Mutations in a minibinder against a DUF1036 protein

A loop tryptophan is the most distinctive residue of this site on a DUF1036 domain-containing protein from Cyanophyceae. The site also takes in a glycine-proline segment and aromatic and aliphatic side chains from the strands. The binder is a helical protein of 91 residues.

Target sequence: MLTICNKYTHGVWVAIMYYRPNCPDGGNWAKKGWWRLNPGECKVVYGGSLRSLNRYYCYYAEADNGANWSGPYVRPVPPQAFDWCEWTSSSQATNVGFRLLDINSYDNFTLNLTA

Starting binder: QNYSKAEEKKLRLKYMKAFVKKASVKKLVNFMYDYYVMYKASGDEEYYEAMVLLAKLFLKRYPDKREAAEREIERVKDEETRKVLLEVVRQ

Modelled complex:
Amino acid sequence: MLTICNKYTHGVWVAIMYYRPNCPDGGNWAKKGWWRLNPGECKVVYGGSLRSLNRYYCYYAEADNGANWSGPYVRPVPPQAFDWCEWTSSSQATNVGFRLLDINSYDNFTLNLTA
Amino acid sequence: QNYSKAEEKKLRLKYMKAFVKKASVKKLVNFMYDYYVMYKASGDEEYYEAMVLLAKLFLKRYPDKREAAEREIERVKDEETRKVLLEVVRQ
Repeated sequence: MLTICNKYTHGVWVAIMYYRPNCPDGGNWAKKGWWRLNPGECKVVYGGSLRSLNRYYCYYAEADNGANWSGPYVRPVPPQAFDWCEWTSSSQATNVGFRLLDINSYDNFTLNLTA
Repeated sequence: QNYSKAEEKKLRLKYMKAFVKKASVKKLVNFMYDYYVMYKASGDEEYYEAMVLLAKLFLKRYPDKREAAEREIERVKDEETRKVLLEVVRQ
């Protein structure tokens, strides 16, 4: 399981990317969101064995004060809940940068969002 | 509804140009590191090319930050990755 914990001082919204081979958009990744995490809150954002799917995942988070946890993998994301192929978009989508998460060889992993 | 390969490249370039306007040296090195790791994991040359292009755009805008970028790359623990990133910023 992938668990994300909000160790920051503000509420956050979280999205992830996970390996999904042969997605209809022609890519090999899906993206999923949104999870709301209040300060100190943890949620399971992926329920399966991590190692059995892929070594690499991605995440993006944005805090209520404008802080973010971001990386170079820019993808469109909608304001609503979604579970889409990585390059699927809509007229309401905005572009956010996902960052790499290396779960190495773990079946379970906890990511702490810190300052 | 779905981005084509050409649209993906165009979006990535637009995002890089926006990133460079506000980016710190630390964020530059983090983005380069992520690109290089994905290049190594996938064999997809587009990730390596993206890493090189990002460094070029950043140093074109901030030529006085090259030494700071080298100092930040020295903090990368993996020797192979550190050497590649240094070669890219020293061009």

The binder's N-terminal loop lies along target Trp87 to Ser89, its first helix crosses target Val74, and its second covers target Pro72, Tyr73 and Leu100. All structures and binding changes here come from computation, with no laboratory measurement. Each mutant is built on and compared with the current lead, initially the starting binder, and mutations always refer to the binder.

Mutant 1. What follows from Tyr3Phe/Phe31Val, in the N-terminal loop and second helix? Result: The pair is predicted to be strongly deleterious. In the current lead, Tyr3 rests against target Pro76, Trp87 and Ser89, while binder Phe31 covers target Gly71 and Pro72. One mutation removes a hydroxyl and the other a ring, but the mutant cannot be placed reliably, and neither can be singled out.

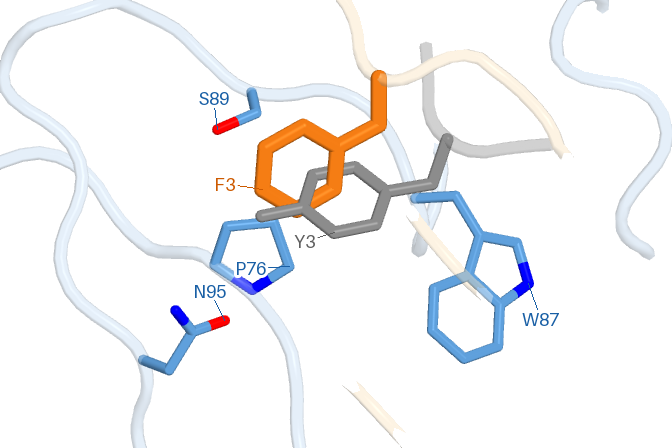
Tyr3Phe beside target Pro76, Trp87 and Ser89, with the old side chain gray, the new one orange and target residues blue. Dashes in these pictures mark polar contacts in a single prediction; only those that persist from model to model count as bonds in the text.

Mutant 2. How does Tyr3Val/Asp34Val fare? Result: It comes out behind in the prediction. Binder Asp34, in the second helix, touches target Pro72, Tyr73 and Leu100 and hydrogen bonds to the Leu100 backbone. A valine side chain cannot make that bond, and at position 3 it offers less surface than tyrosine. Either loss could matter, since the modelled pose is uncertain.

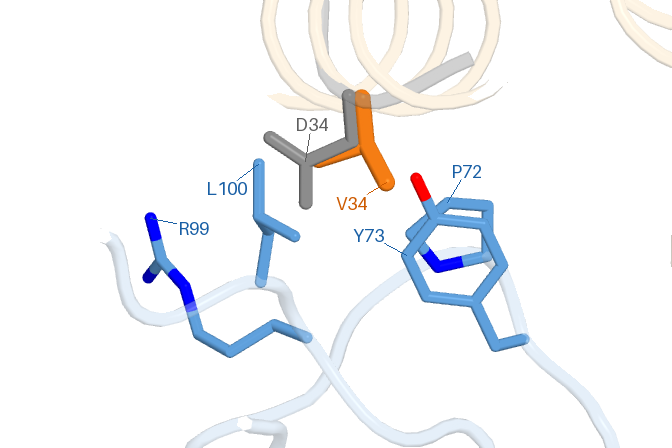
Asp34Val laid onto the earlier design's pose, with target Pro72, Tyr73 and Leu100.

Mutant 3. What does Tyr15Gln do in the first helix? Result: The predicted effect is large and negative. Binder Tyr15 lies against target Pro72, Val74 and Gly97 and hydrogen bonds to the Gly71 backbone. The mutant yields no dependable pose. Glutamine can form hydrogen bonds, but probably lacks the necessary reach and flat surface.

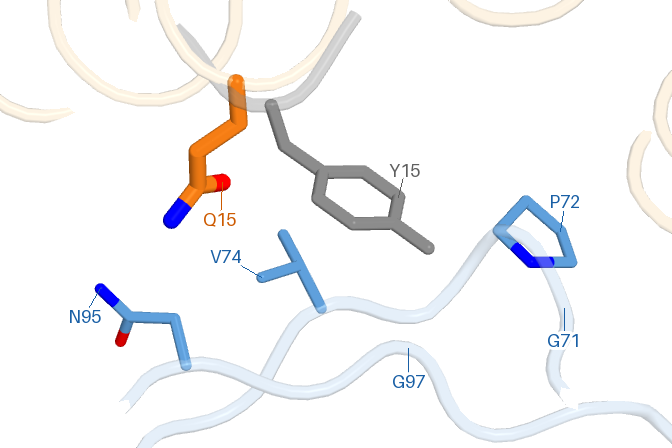
Tyr15Gln superimposed on the earlier design's pose, with target Gly71, Pro72, Val74 and Gly97.

Mutant 4. What about a nonpolar residue there, Tyr15Val? Result: This too is predicted to be severely damaging. Again the model finds no convincing placement. Valine is short and has no hydroxyl to offer target Gly71, which suggests that hydrophobic character alone cannot replace the tyrosine.

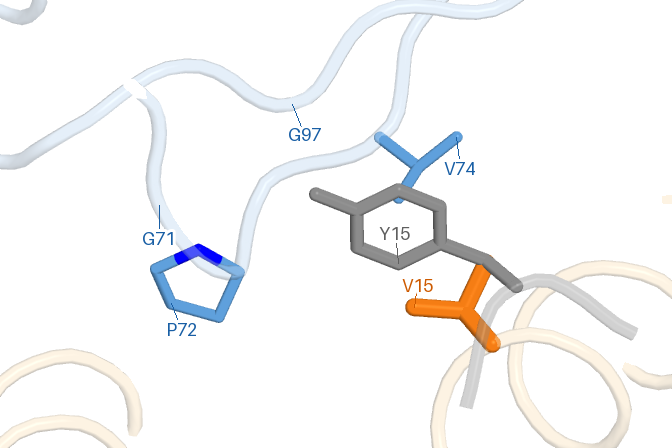
Tyr15Val among target Gly71, Pro72, Val74 and Gly97.

Mutant 5. What is the effect of Tyr3Leu alone? Result: It is predicted to be strongly beneficial and becomes the current lead. Leucine keeps the packing against target Pro76 and Trp87 and the main-chain hydrogen bond with Trp87, though not the contact with Ser89. Elsewhere, binder Met38 meets target Trp29, and binder Glu8 loses its hydrogen bond to target Trp87. A compact aliphatic group may fit better beside the proline and tryptophan rings, but the contacts do not explain so large a gain.

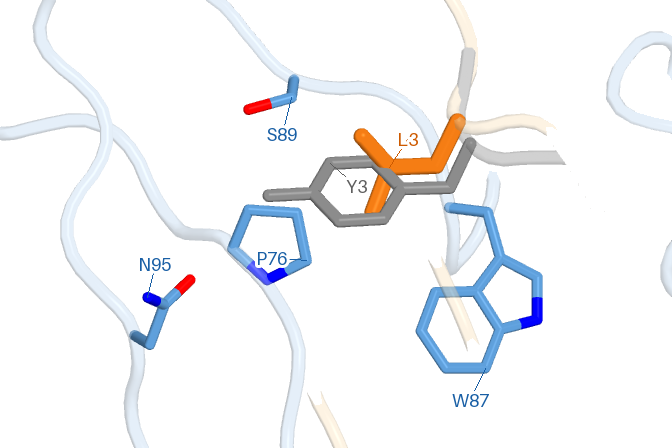
Tyr3Leu next to target Pro76, Trp87 and Ser89.

Mutant 6. How does Asn2Tyr/Leu11Met, in the loop and first helix, compare? Result: The predicted effect is negative. Binder Asn2 touches target Asp25 and hydrogen bonds to Thr88, whereas tyrosine lies against target Pro24, Asp25 and Thr88 without that bond. Binder Leu11 sits on target Val74 and Asn95, and methionine extends further, to target Arg75, Pro76 and Trp87. Binder Leu3 meanwhile loses its packing with that tryptophan. Crowding or the missing hydrogen bond may outweigh the broader contact.

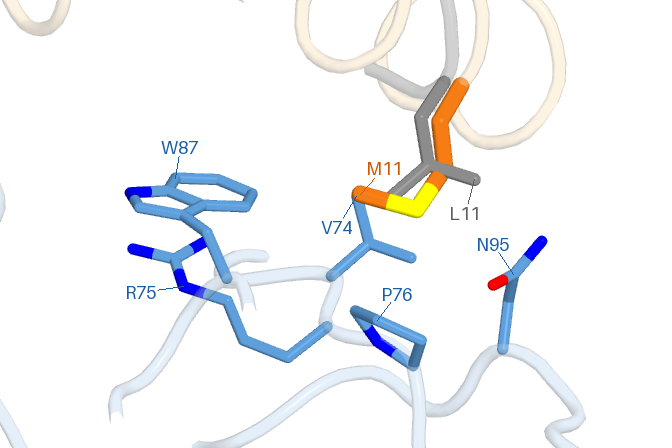
Leu11Met with target Val74, Arg75, Pro76, Trp87 and Asn95.

Mutant 7. What happens with Glu8Lys/Phe31Gln, in the first and second helices? Result: The pair is predicted to be deleterious. Lysine, like glutamate, leans on target Trp87, while glutamine retains target Pro72 but gives up Gly71. Binder Tyr15 now touches target Gly71 without hydrogen bonding and leaves Gly97, and binder Asp34 leaves target Pro72. Binder Met38 gains target Cys58 and Leu100. The Phe31 ring may help seat its neighbours, although the charge reversal could also contribute.

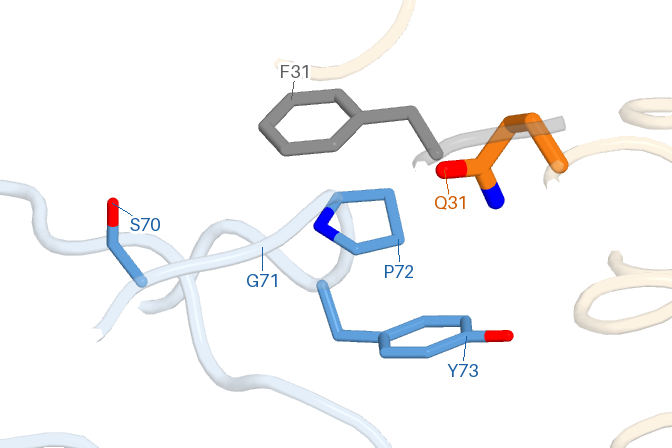
Phe31Gln near target Gly71, Pro72 and Tyr73.

Mutant 8. Where does Leu11Lys rank? Result: It falls far behind in the prediction. No trustworthy pose emerges. Leucine offers target Val74 and Asn95 a branched nonpolar surface, so a likely cost is placing a charge where it is partly shielded from water.

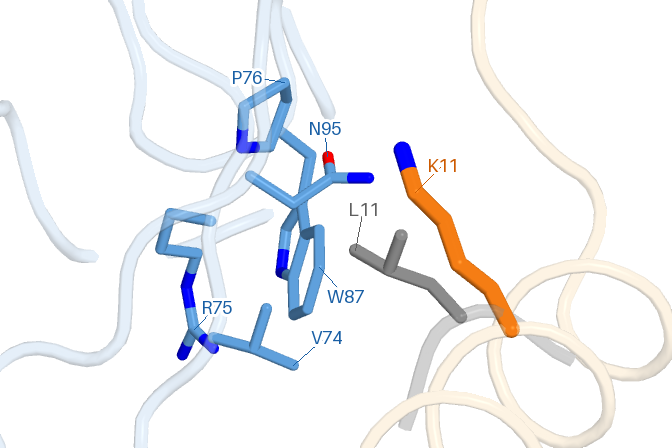
Leu11Lys laid onto the earlier design's pose, with target Val74, Pro76 and Asn95.

Mutant 9. What follows from Gln1Tyr/Glu8Arg? Result: The pair is predicted to be advantageous, and both mutations join Tyr3Leu in the current lead. Tyrosine preserves the main-chain hydrogen bond to target Ser89 and adds packing against Ser89 and Ser90. Arginine stays against target Trp87 and also hydrogen bonds to the target Asp25 backbone, a role suited to a long side chain tipped with donors. This comparison cannot divide the credit.

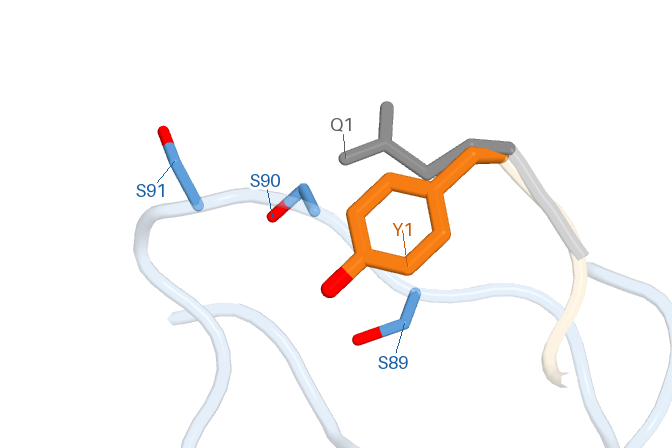
Gln1Tyr beside target Ser89, Ser90 and Ser91.

Mutant 10. How does Tyr1Gln/Arg8Ala fare? Result: The predicted effect is strongly negative. The binder's placement becomes uncertain. Earlier leads already have Gln1, so suspicion falls on alanine, which is probably too short to cover target Trp87 and has no side-chain donor for target Asp25.

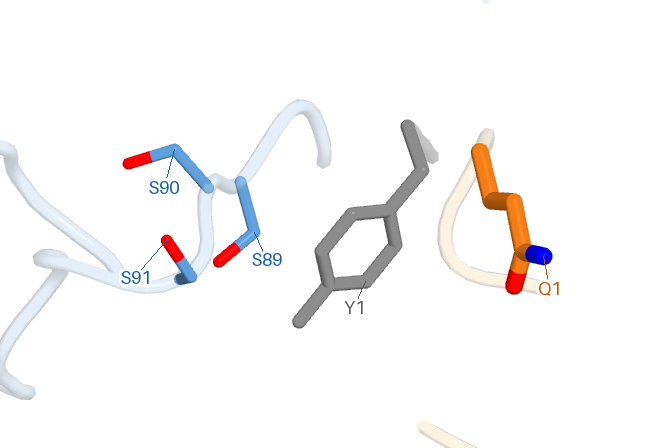
Tyr1Gln overlaid on the earlier design's pose, with target Ser89, Ser90 and Ser91.

Mutant 11. What does Tyr15Ala/Asp34Val do? Result: It is predicted to be highly damaging. Of the former contacts, alanine keeps only target Val74 and valine only target Leu100. Both positions lose their hydrogen bonds and their hold on target Pro72. These losses plausibly explain the drop, though each mutation's share is unknown.

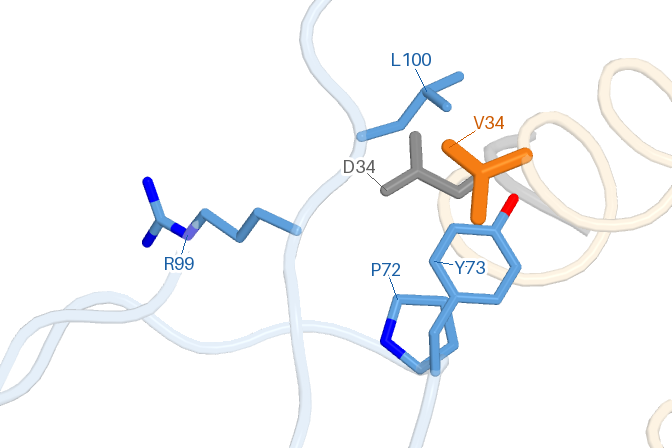
Asp34Val with target Pro72, Tyr73 and Leu100.

Mutant 12. What is the effect of Tyr1Gln/Tyr35Glu? Result: The prediction puts it far behind. Glutamine retains just the main-chain bond to target Ser89. In the second helix, binder Tyr35 lies against target Pro72 and Tyr73 and hydrogen bonds to the Pro72 backbone, but glutamate merely grazes Tyr73. Binder Tyr15 loses its bond to target Gly71 and its contact with Gly97, and binder Phe31 leaves target Gly71. New contacts by binder Met38, Ala41 and Ser42 do not compensate. The location of the losses implicates Tyr35Glu without isolating it.

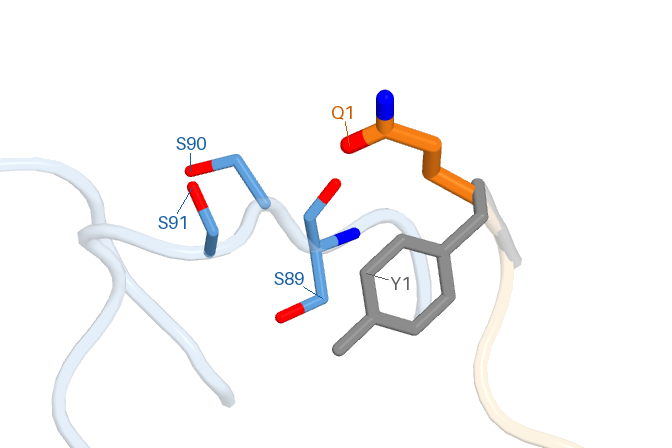
Tyr1Gln near target Ser89, Ser90 and Ser91.

Mutant 13. How does Leu11Arg/Asp34Leu compare? Result: It is predicted to be strongly deleterious. Without a reliable pose, the explanation rests on chemistry. A charge arrives beside nonpolar target Val74, while the side chain that bonds to the target Leu100 backbone becomes a hydrocarbon. Either mismatch may be responsible.

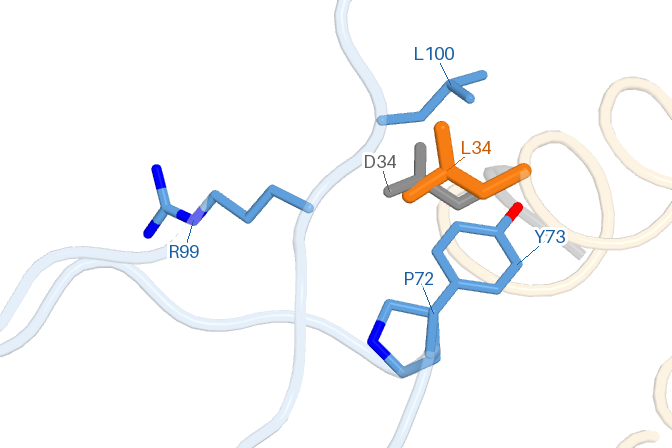
Asp34Leu laid onto the earlier design's pose, with target Pro72, Tyr73 and Leu100.

Mutant 14. What happens with the aromatic pair Leu11Phe/Met38Tyr? Result: A large negative effect is predicted. In the current lead, Leu11 meets target Val74 and Asn95, and binder Met38 reaches from the second helix to target Trp29 and Tyr73. Rigid rings may be too bulky at either spot, but the modelled complex is too uncertain to tell.

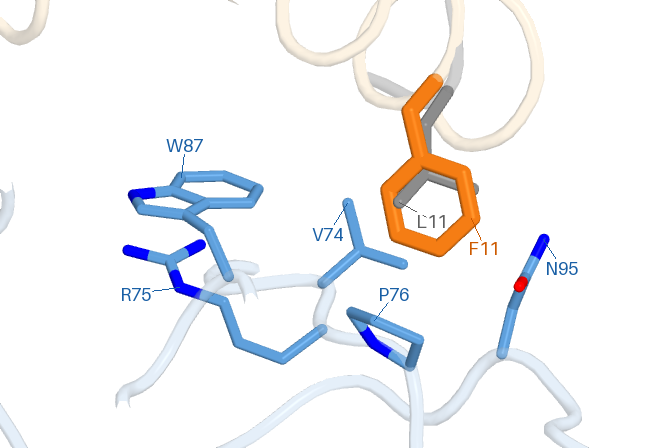
Leu11Phe among target Val74, Pro76, Trp87 and Asn95.

Mutant 15. Where does Tyr1Gln/Arg75Lys rank? Result: It comes out ahead in the prediction and becomes the current lead. Restoring glutamine sheds the packing against target Ser89 and Ser90 but preserves the main-chain bond. Binder position 75, in the fourth helix, makes no consistent target contact as either residue. The contacts leave the gain unexplained, though the position 1 ring appears dispensable.

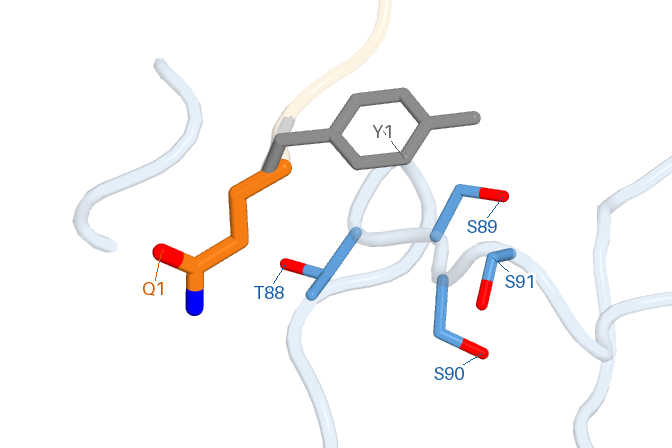
Tyr1Gln alongside target Thr88, Ser89, Ser90 and Ser91.

Mutant 16. What follows from Gln1Lys/Arg12Lys? Result: The pair is predicted to be neutral and is not carried forward. Binder Lys1 keeps the bond to target Ser89, which uses only main-chain atoms. In the first helix, binder Arg12 just brushes target Val74, whereas lysine rests against Val74 and Trp87, with no evident net benefit.

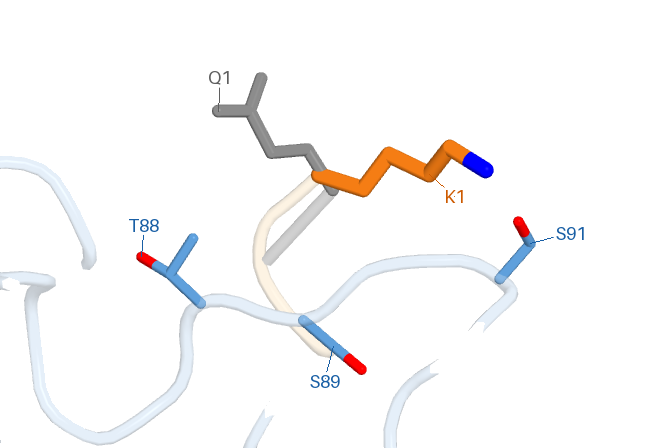
Gln1Lys beside target Thr88, Ser89 and Ser91.

Mutant 17. How does Tyr15Asn/Tyr47Met fare? Result: It is predicted to be severely damaging. Asparagine touches only target Val74, giving up Pro72, Gly97 and the Gly71 bond. Binder Tyr47, in the third helix, leans on target Tyr73, which methionine hardly reaches. Binder Leu3 also loses a contact it makes with target Ser89 in the current lead. The single mutations of Tyr15 suggest that its loss could suffice, leaving the importance of Tyr47 unsettled.

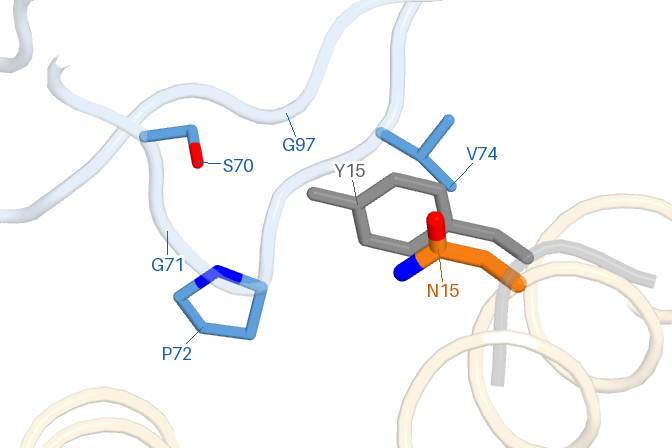
Tyr15Asn with target Gly71, Pro72, Val74 and Gly97.

The best design overall is mutant 15, which differs from the start by Tyr3Leu/Glu8Arg/Arg75Lys. It comes out far ahead of the starting binder in the prediction, with a confidently modelled interface.

Final binder: QNLSKAERKKLRLKYMKAFVKKASVKKLVNFMYDYYVMYKASGDEEYYEAMVLLAKLFLKRYPDKREAAEREIEKVKDEETRKVLLEVVRQ

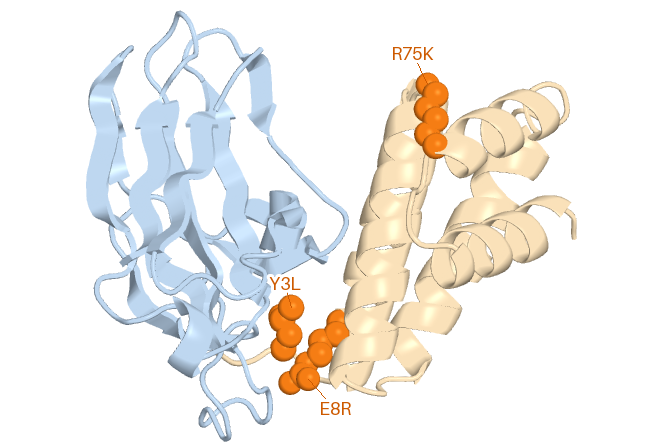
The whole final complex, with the target pale blue, the binder pale orange and side chains that differ from the start as orange spheres.

Around target Trp87, the predictions favor leucine at binder position 3, the only mutation predicted to help when tested alone. They also favor a long side chain at position 8, with arginine reaching the target Asp25 backbone. Binder position 1 bonds through its main chain and accepts several residues, while binder Asn2 supplies a hydrogen bond to target Thr88.

Along target Gly71 to Val74, the clearest predicted preferences are binder Tyr15, which combines ring packing with a hydrogen bond to the target backbone, and a medium-sized, uncharged binder Leu11. Paired mutations give less direct support for keeping binder Phe31, Tyr35 and Tyr47 aromatic, Asp34 able to hydrogen bond, and Met38 flexible. The predictions argue against shrinking position 15, putting positive charge at 11, making 34 nonpolar, or trading hydrogen bonds to the target backbone for extra contacts elsewhere.